# Editing a two-helix minibinder against a CheX-like protein

The starting design is a 68-residue minibinder that lays two helices against its target, a chemotaxis phosphatase CheX-like domain-containing protein from Pseudomonadota.

Starting design: NEEEEILDDMKAAFAQFIQQLRKLVKQAVKSGGDGEAAEKAFKLAQKLVRSFLRIVNRLLRKLKKLQQ

Target: MANLNEDELKVFVEAVRHYFQHQTGKQAEIRASYLADIGMPRYDYTGLITLSGKFRGCVYFSAPRLMVRELLIQLQEPDTREDNLLDAVGEVANTIAGNARRHFGNALDISVPVTIRGESEAIRSSVRARPFAILLRWQRHEAVVVVDIDSAN

The two are predicted to dock like this:
């Protein structure tokens, strides 16, 4: 069982920071902890990416409805219907995973994003390591990116 | 600096899009004519293309603003 080392985890933290700064122009406040220490944060929408190659497992972004609506507004996407809110969280997860892939290169493959409405109970069944939580506050909204992966041999 | 970051973001988005698209095509080929699986792969590919175009368009808008 090999958790991410500190340098690898830093890549994911920076991937999250990069997303909000460059996509919205507004910085997110970020702190990280193990998921077990904070419980399982549960928000309205979740975008999930499965990783394979150097790492295996999943990364997901979970956020409340109001935050996702504000995100679309900042991205100049006027359609805030439910389907587009779901697409947005998938896109966030996808872009964050892609930012991390920039560092790891071809050694890391990412899936097409999956979107989930409501609580992310189904995601827990694929946990193989001690998940790490990247807690963020953006525009007074709270959200989380969970990194639930380990090194593949 | 900012221009370089936008170009790097475009490059990364394209590389990611190609890797994801190849994965969907491989899954569709392996499905061997399973109509439901093929339809799902096609819909996912359409979403992937739309998302990629949105990301590129946002980056192009940022680049245009830097020229002003």
């Amino acid at each position: 069982m090999a958790n991410l080392n500190e340098d690898e985890l830093k890549v994911f933290v920076e991937a999250v920071r990069h997303y909000f700064q460059h996509q919205t122009g507004k910085q997110a406040e970020i702190r990280a902890s193990y998921l077990a220490d904070i419980g399982m944060p549960r928000y309205d929408y979740t975008g999930l990416i499965t990783l394979s190659g150097k790492f295996r497992g999943c990364v997901y972004f979970s956020a409340p409805r109001l935050m996702v609506r504000e995100l679309l507004i900042q991205l100049q996407e006027p359609d805030t219907r439910e389907d587009n809110l779901l697409d947005a969280v998938g896109e966030v997860a996808n872009t964050i995973a892609g930012n991390a892939r920039r560092h790891f290169g071809n050694a890391l493959d990412i899936s097409v994003p999956v979107t989930i409405r409501g609580e992310s109970e189904a995601i827990r069944s694929s946990v193989r390591a001690r998940p790490f939580a990247i807690l963020l506050r953006w525009q007074r909204h709270e959200a989380v990116v969970v990194v639930d992966i380990d090194s593949a041999n | 600096n900012e221009e370089e970051e936008i170009l790097d973001d475009m490059k990364a988005a394209f590389a990611q899009f190609i890797q994801q698209l190849r994965k969907l095509v491989k899954q569709a080929v392996k499905s061997g004519g399973d109509g439901e699986a093929a339809e799902k792969a096609f819909k996912l590919a359409q979403k992937l293309v739309r998302s990629f175009l949105r990301i590129v368009n946002r980056l192009l808008r940022k680049l245009k603003k830097l020229q002003q």

On the binder's first helix, Asp9 pairs with target Arg102, while Gln16, Gln19 and Gln20 form hydrogen bonds around target Asn94, Ile110 and Ser111. On its second, Lys47 and Arg58 face an acidic patch made of target Glu77, Asp87 and Glu91. Residues belong to the binder unless marked as the target's.

All structures and binding effects here are computed, not measured.

## The polar center and its flanks

Round 1 puts glutamate in place of Asp8, asparagine in place of Gln16 and glutamine in place of Leu44. It scores far below the start. The variant cannot be placed reliably, so only the old contacts offer clues: Gln16 hydrogen-bonds to target Asn94, and Leu44 grazes target Val112, a nonpolar neighbor that may suit glutamine poorly.

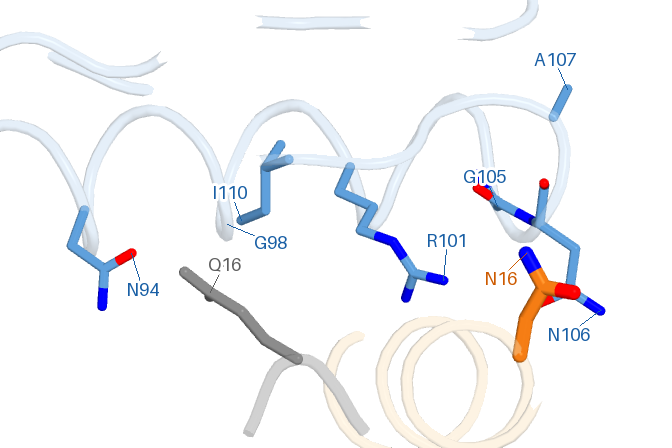
Asparagine in place of Gln16, overlaid on the earlier pose near target Asn94 and Ile110, with the old side chain gray, the new orange and target residues blue. Each close-up shows one of several predicted models, with close polar atoms joined by dashes; the description keeps to bonds found in a majority of the models.

Round 2, with histidine in place of Glu5, glycine in place of Ser51 and methionine in place of Lys62, is predicted to be harmful. Methionine cannot keep lysine's hydrogen bond to the backbone of target His22, and position 5 loses its light touch there. Glycine may also loosen the helix. Arg54 gains a hydrogen bond to target Asn84, apparently too little to compensate.

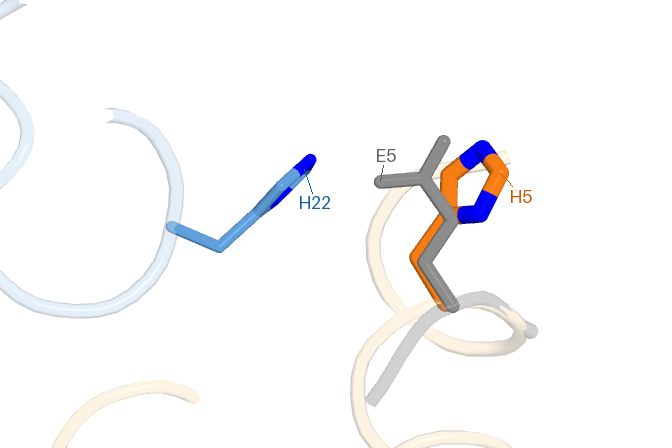
Histidine in place of Glu5, beside target His22.

Round 3 tries aspartate in place of Ala12, asparagine in place of Gln20 and asparagine in place of Arg54. The result is a much poorer predicted binder, with no dependable placement. Gln20 had spanned target Asn94 and the backbone of target Ser111, a reach the shorter amide may lack.

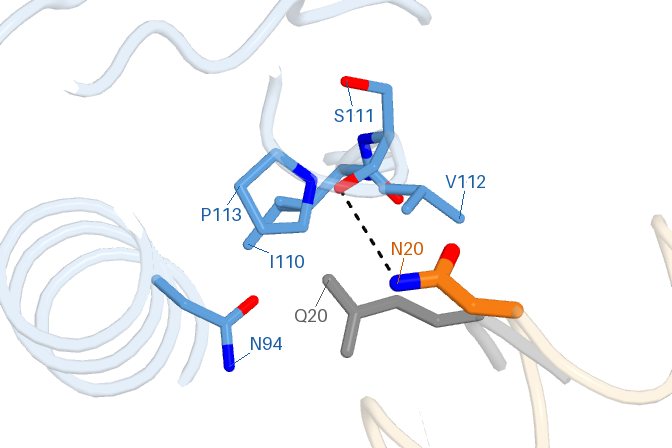
Asparagine in place of Gln20, near target Asn94, Ile110 and Ser111.

In round 4, arginine in place of Lys23, asparagine in place of Lys47 and arginine in place of Lys62 are together predicted to destabilize the complex. Both arginines find contacts, Arg23 with target Ile110 and Ser111, and Arg62 with target His22. However, position 23 gives up its hydrogen bond to target Ser52 and position 47 its salt bridge to target Asp87, losses that plausibly outweigh the gains.

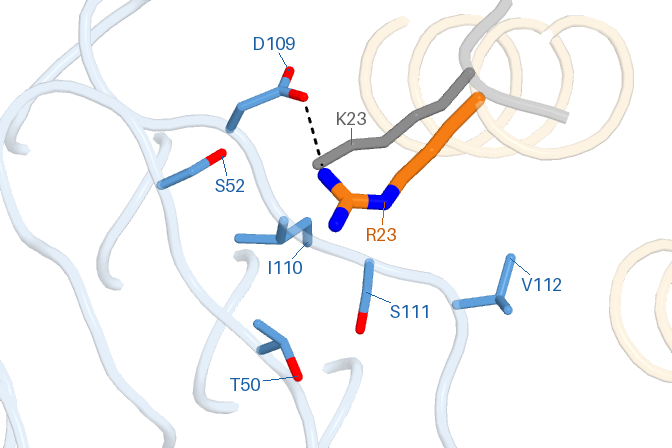
Arginine in place of Lys23, near target Ser52, Ile110 and Ser111.

## The acidic patch and the amide cluster

Round 5 sets valine in place of Leu44 and leucine in place of both Arg54 and Arg58. It scores far below the running best, still the start, and its binding mode is uncertain. Leucine cannot reproduce Arg58's salt bridges to target Glu77 and Glu91, and removing Arg54 as well probably leaves those acids without a nearby partner.

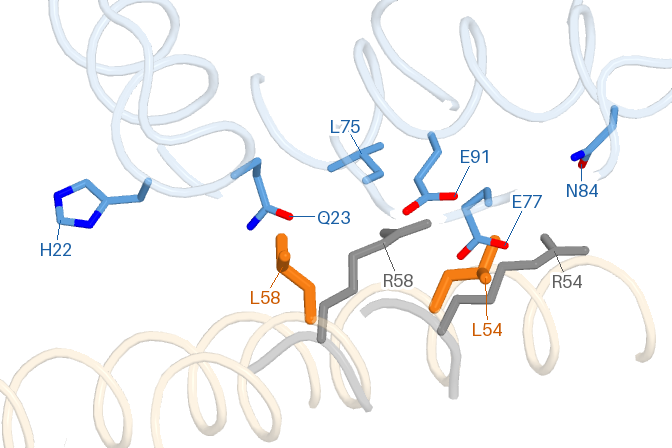
Leucine in place of Arg54 and Arg58, overlaid on the earlier pose near target Glu77 and Glu91.

Round 6 combines asparagine in place of Gln16, histidine in place of Arg58 and asparagine in place of Lys62. The set is predicted to be harmless, but brings no gain and is not kept. Asn16 leaves target Asn94 to hydrogen-bond with target Arg101 and the backbone of target Gly98. Asn62 preserves the backbone bond to target His22. His58 still rests against target Leu75 but lacks the salt bridges, so gains and losses may cancel.

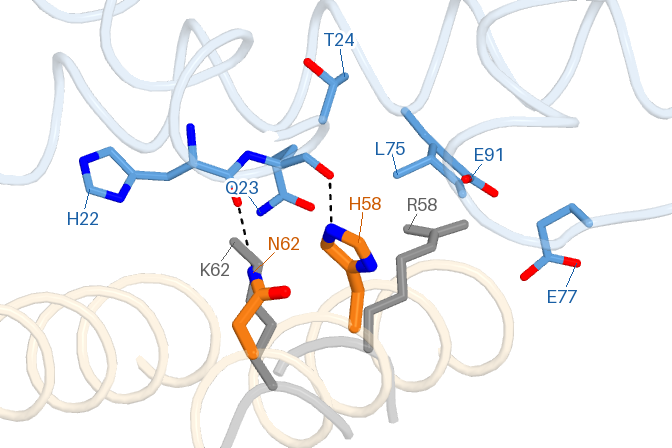
Histidine in place of Arg58 and asparagine in place of Lys62, near target His22, Leu75 and Glu77.

With tyrosine in place of Gln19, histidine in place of Gln20 and leucine in place of Arg58, round 7 gives a poorer predicted binder. Tyr19 adds a hydrogen bond to target Asp109, but His20 drops the one to target Ser111's backbone, and Leu58 forms no salt bridges. Gln16 and Leu24 also lose their packing against target Ile110 and Val112, respectively, suggesting that the rings disturb how the helix sits.

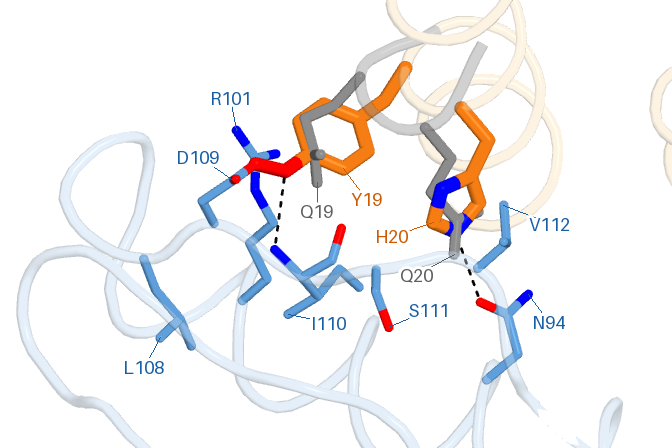
Tyrosine in place of Gln19 and histidine in place of Gln20, near target Asn94, Asp109 and Ile110.

Round 8 brings glutamate in place of Asp9, tryptophan in place of Gln16 and histidine in place of Arg58. This is predicted to be very harmful, and no trustworthy complex emerges. Since His58 is tolerated in round 6, suspicion falls on tryptophan crowding the center or on glutamate overshooting Asp9's partners, target His18 and Arg102.

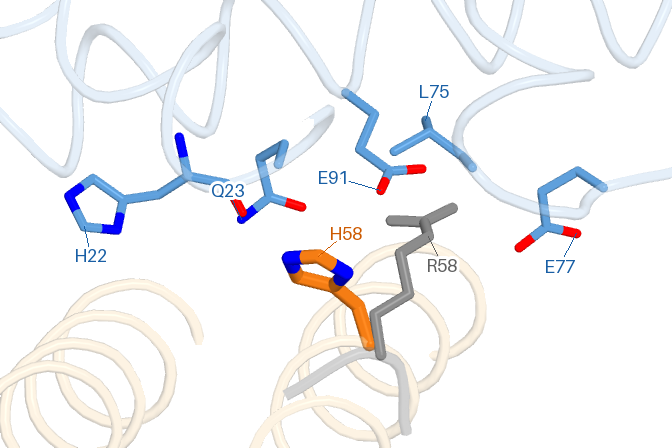
Histidine in place of Arg58, overlaid on the earlier pose near target Leu75, Glu77 and Glu91.

Round 9 has glutamate in place of Gln16, asparagine in place of Ser51 and valine in place of Ile55. It scores far below the running best, with no clear docking arrangement. Glutamate matches glutamine's size but cannot donate a hydrogen bond, and it may partly bury a charge against target Ile110. The other edits, both beside target Glu91, could contribute.

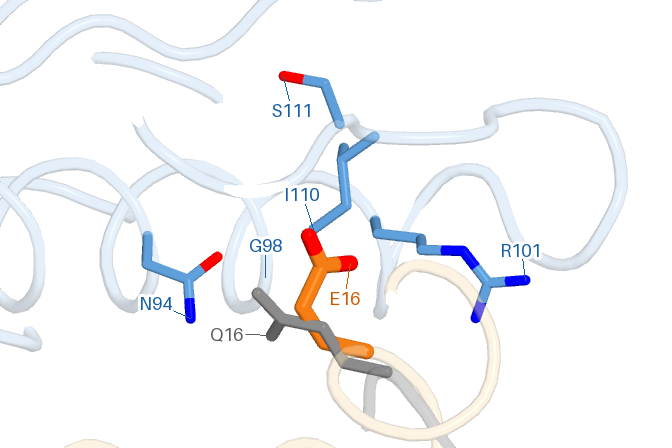
Glutamate in place of Gln16, overlaid on the earlier pose near target Asn94, Gly98 and Ile110.

## The rim and the second helix

Round 10 uses glutamate in place of Asp8, arginine in place of Lys40 and leucine in place of Gln67. It scores about level with the running best and is not carried forward. Either acid at position 8 only brushes target Arg102, and the other two positions make no lasting target contact before or after.

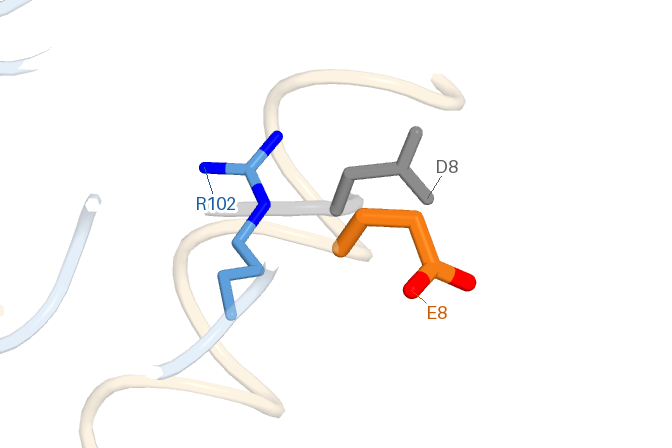
Glutamate in place of Asp8, beside target Arg102.

In round 11, proline in place of Glu5, lysine in place of Leu44 and valine in place of Ile55 are predicted to destabilize the complex greatly. There is no reliable structure to inspect. Proline may disturb the start of the first helix, while lysine would bring a charge next to nonpolar target Val112.

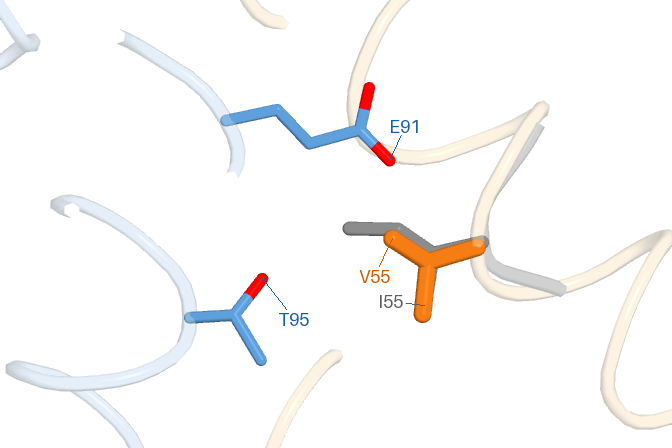
Valine in place of Ile55, overlaid on the earlier pose near target Glu91 and Thr95.

Round 12 introduces tyrosine in place of Ala15, alanine in place of Arg54 and lysine in place of Arg58. It is a far poorer predicted binder whose position remains unresolved. Lysine keeps the charge but may not span target Glu77 and Glu91 as arginine does, and Arg54 is no longer there to help. Tyrosine could also crowd target Arg101.

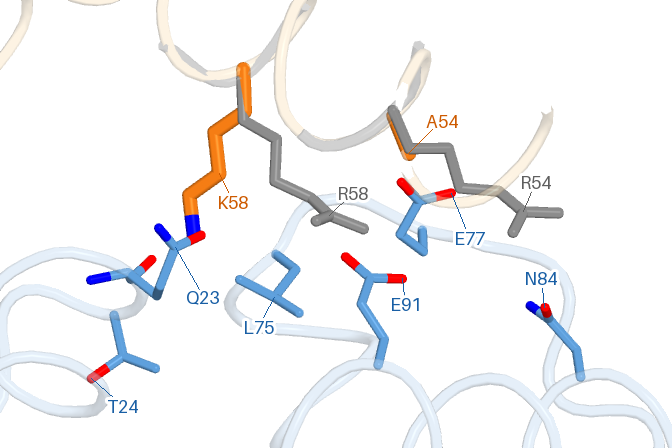
Lysine in place of Arg58 and alanine in place of Arg54, overlaid on the earlier pose near target Glu77 and Glu91.

Round 13 puts serine in place of Lys23, aspartate in place of Ser51 and valine in place of Lys62. The combination is predicted to be strongly harmful and yields no convincing placement. Aspartate would sit near target Glu91, where repulsion is plausible, and valine's side chain cannot hydrogen-bond to target His22.

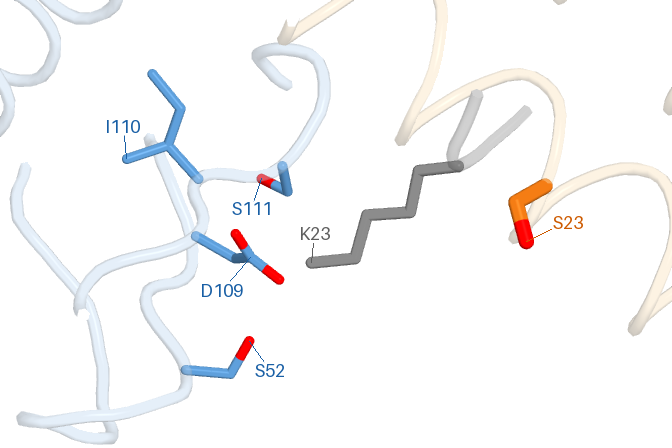
Serine in place of Lys23, overlaid on the earlier pose near target Ser52 and Asp109.

## Around target Gly98, Arg101 and Arg102

Round 14 joins asparagine in place of Gln16, serine in place of Lys23 and valine in place of Ile55. It scores above the start and becomes the running best. Asn16 again trades target Asn94 for hydrogen bonds to target Arg101 and Gly98, whose lack of a side chain leaves its backbone accessible. Ser23 loses the bond to target Ser52, and Val55 only skims target Glu91 and Thr95. Meanwhile, Asp9 settles against target His18 and Leu48 against target Val112.

The smaller side chains may let both helices seat more closely. Each of these edits also appears in a variant that scores far lower, so a poor combination need not condemn its parts.

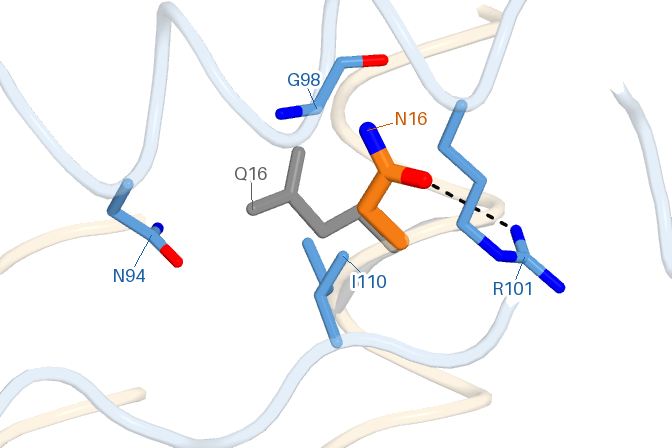
Asparagine in place of Gln16, among target Asn94, Gly98, Arg101 and Ile110.

From that design, round 15 tries aspartate in place of Asn16, valine in place of Ala28 and lysine in place of Arg54. It scores far below the running best and cannot be positioned with confidence. Aspartate lacks the amide hydrogen that asparagine probably donates to target Gly98's backbone. Lysine may also weaken the salt bridge that Arg54 now makes with target Glu91.

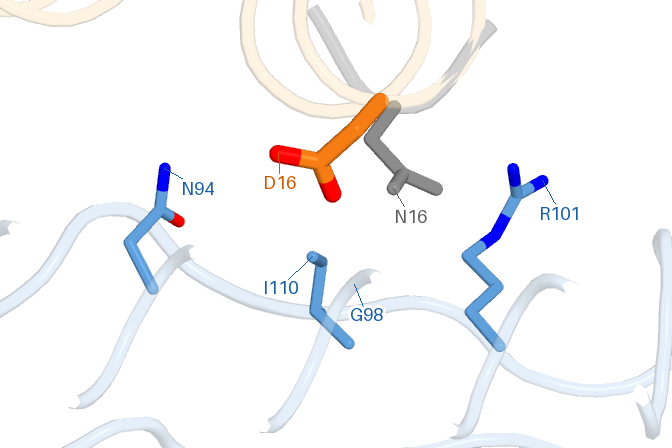
Aspartate in place of Asn16, overlaid on the earlier pose near target Gly98 and Arg101.

Round 16, with glutamine in place of Asn16 and leucine in place of both Gln19 and Arg61, is predicted to be harmful. Gln16 returns to target Asn94, giving up the hydrogen bonds to target Gly98 and Arg101. Leu19 lies against target Arg101 and Ile110 but cannot hydrogen-bond to them as glutamine does. Position 61 loses only faint contacts, so the central bonds are the likelier cause.

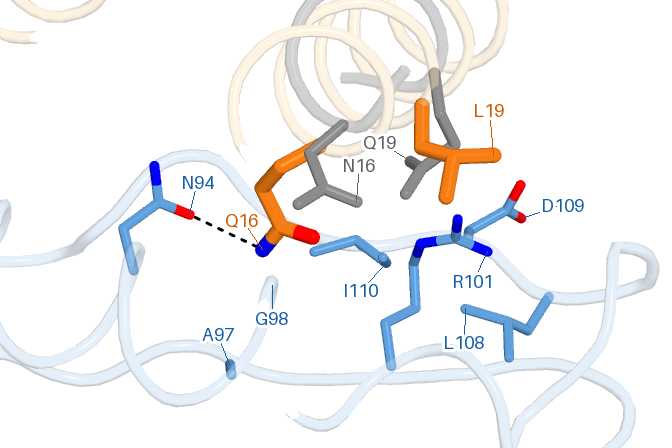
Glutamine in place of Asn16 and leucine in place of Gln19, near target Asn94, Arg101 and Ile110.

Round 17, with glutamate in place of Asp8, threonine in place of Ala12 and glutamine in place of Val56, is predicted to stabilize the complex, and all three edits are kept. Glu8 now lies against target Arg102, which aspartate only grazes, and Thr12 maintains alanine's contact with it. Gln56, like valine, stays off the interface. A snugger fit around that arginine may explain the gain, though no edit is isolated and round 10, which also includes Glu8, shows no benefit.

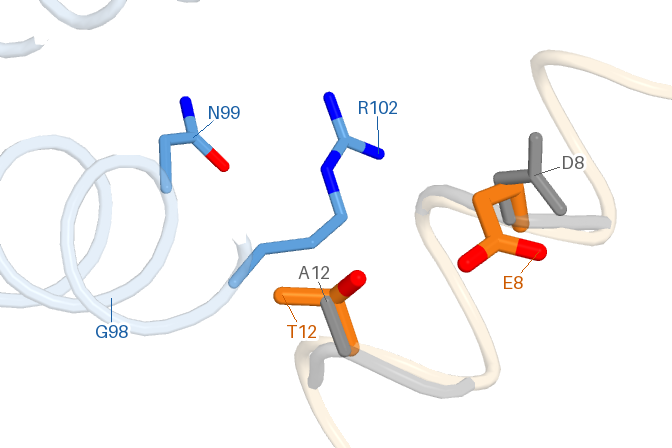
Threonine in place of Ala12 and glutamate in place of Asp8, near target Gly98, Asn99 and Arg102.

## The whole interface

The round 17 design is the overall best and a far better predicted binder than the start. It carries Asn16, Ser23 and Val55 from round 14, plus Glu8, Thr12 and Gln56, and its interface is modelled with confidence.

Final design: NEEEEILEDMKTAFANFIQQLRSLVKQAVKSGGDGEAAEKAFKLAQKLVRSFLRVQNRLLRKLKKLQQ

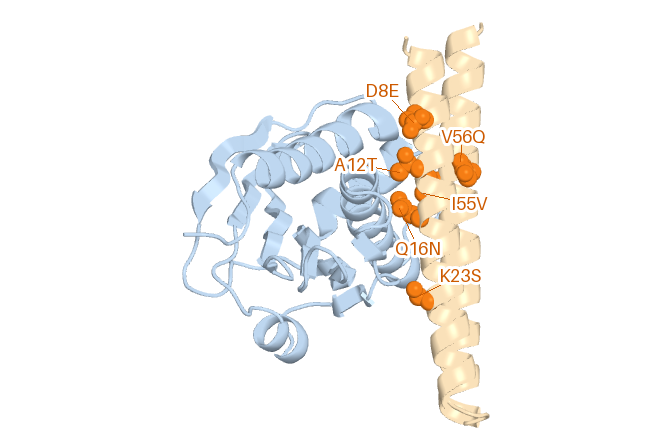
The final complex, with the target pale blue, the binder pale orange and side chains that differ from the start as orange spheres.

At the center, the predictions favor neutral amides: Asn16, Gln19 and Gln20 hydrogen-bond to exposed target backbone and to target Asn94 and Arg101. Nearby, they favor acids at 8 and 9 and a small, uncharged residue at 12 around target Arg102. Along the second helix, Lys47, Arg54 and Arg58 complement the target's acidic patch, while hydrogen-bond donors at 61 and 62 reach its backbone. Leucines at 24, 44 and 48 cover target Val112.

Because the edits come in groups, the cautions are inferences. The predictions disfavor an acid or a bulky ring at 16, an acid at 12 or 51, and nonpolar residues at 19 or 62. Every variant that replaces Leu44 or Arg54 also scores far lower, so both look worth keeping despite their faint contacts in the starting design.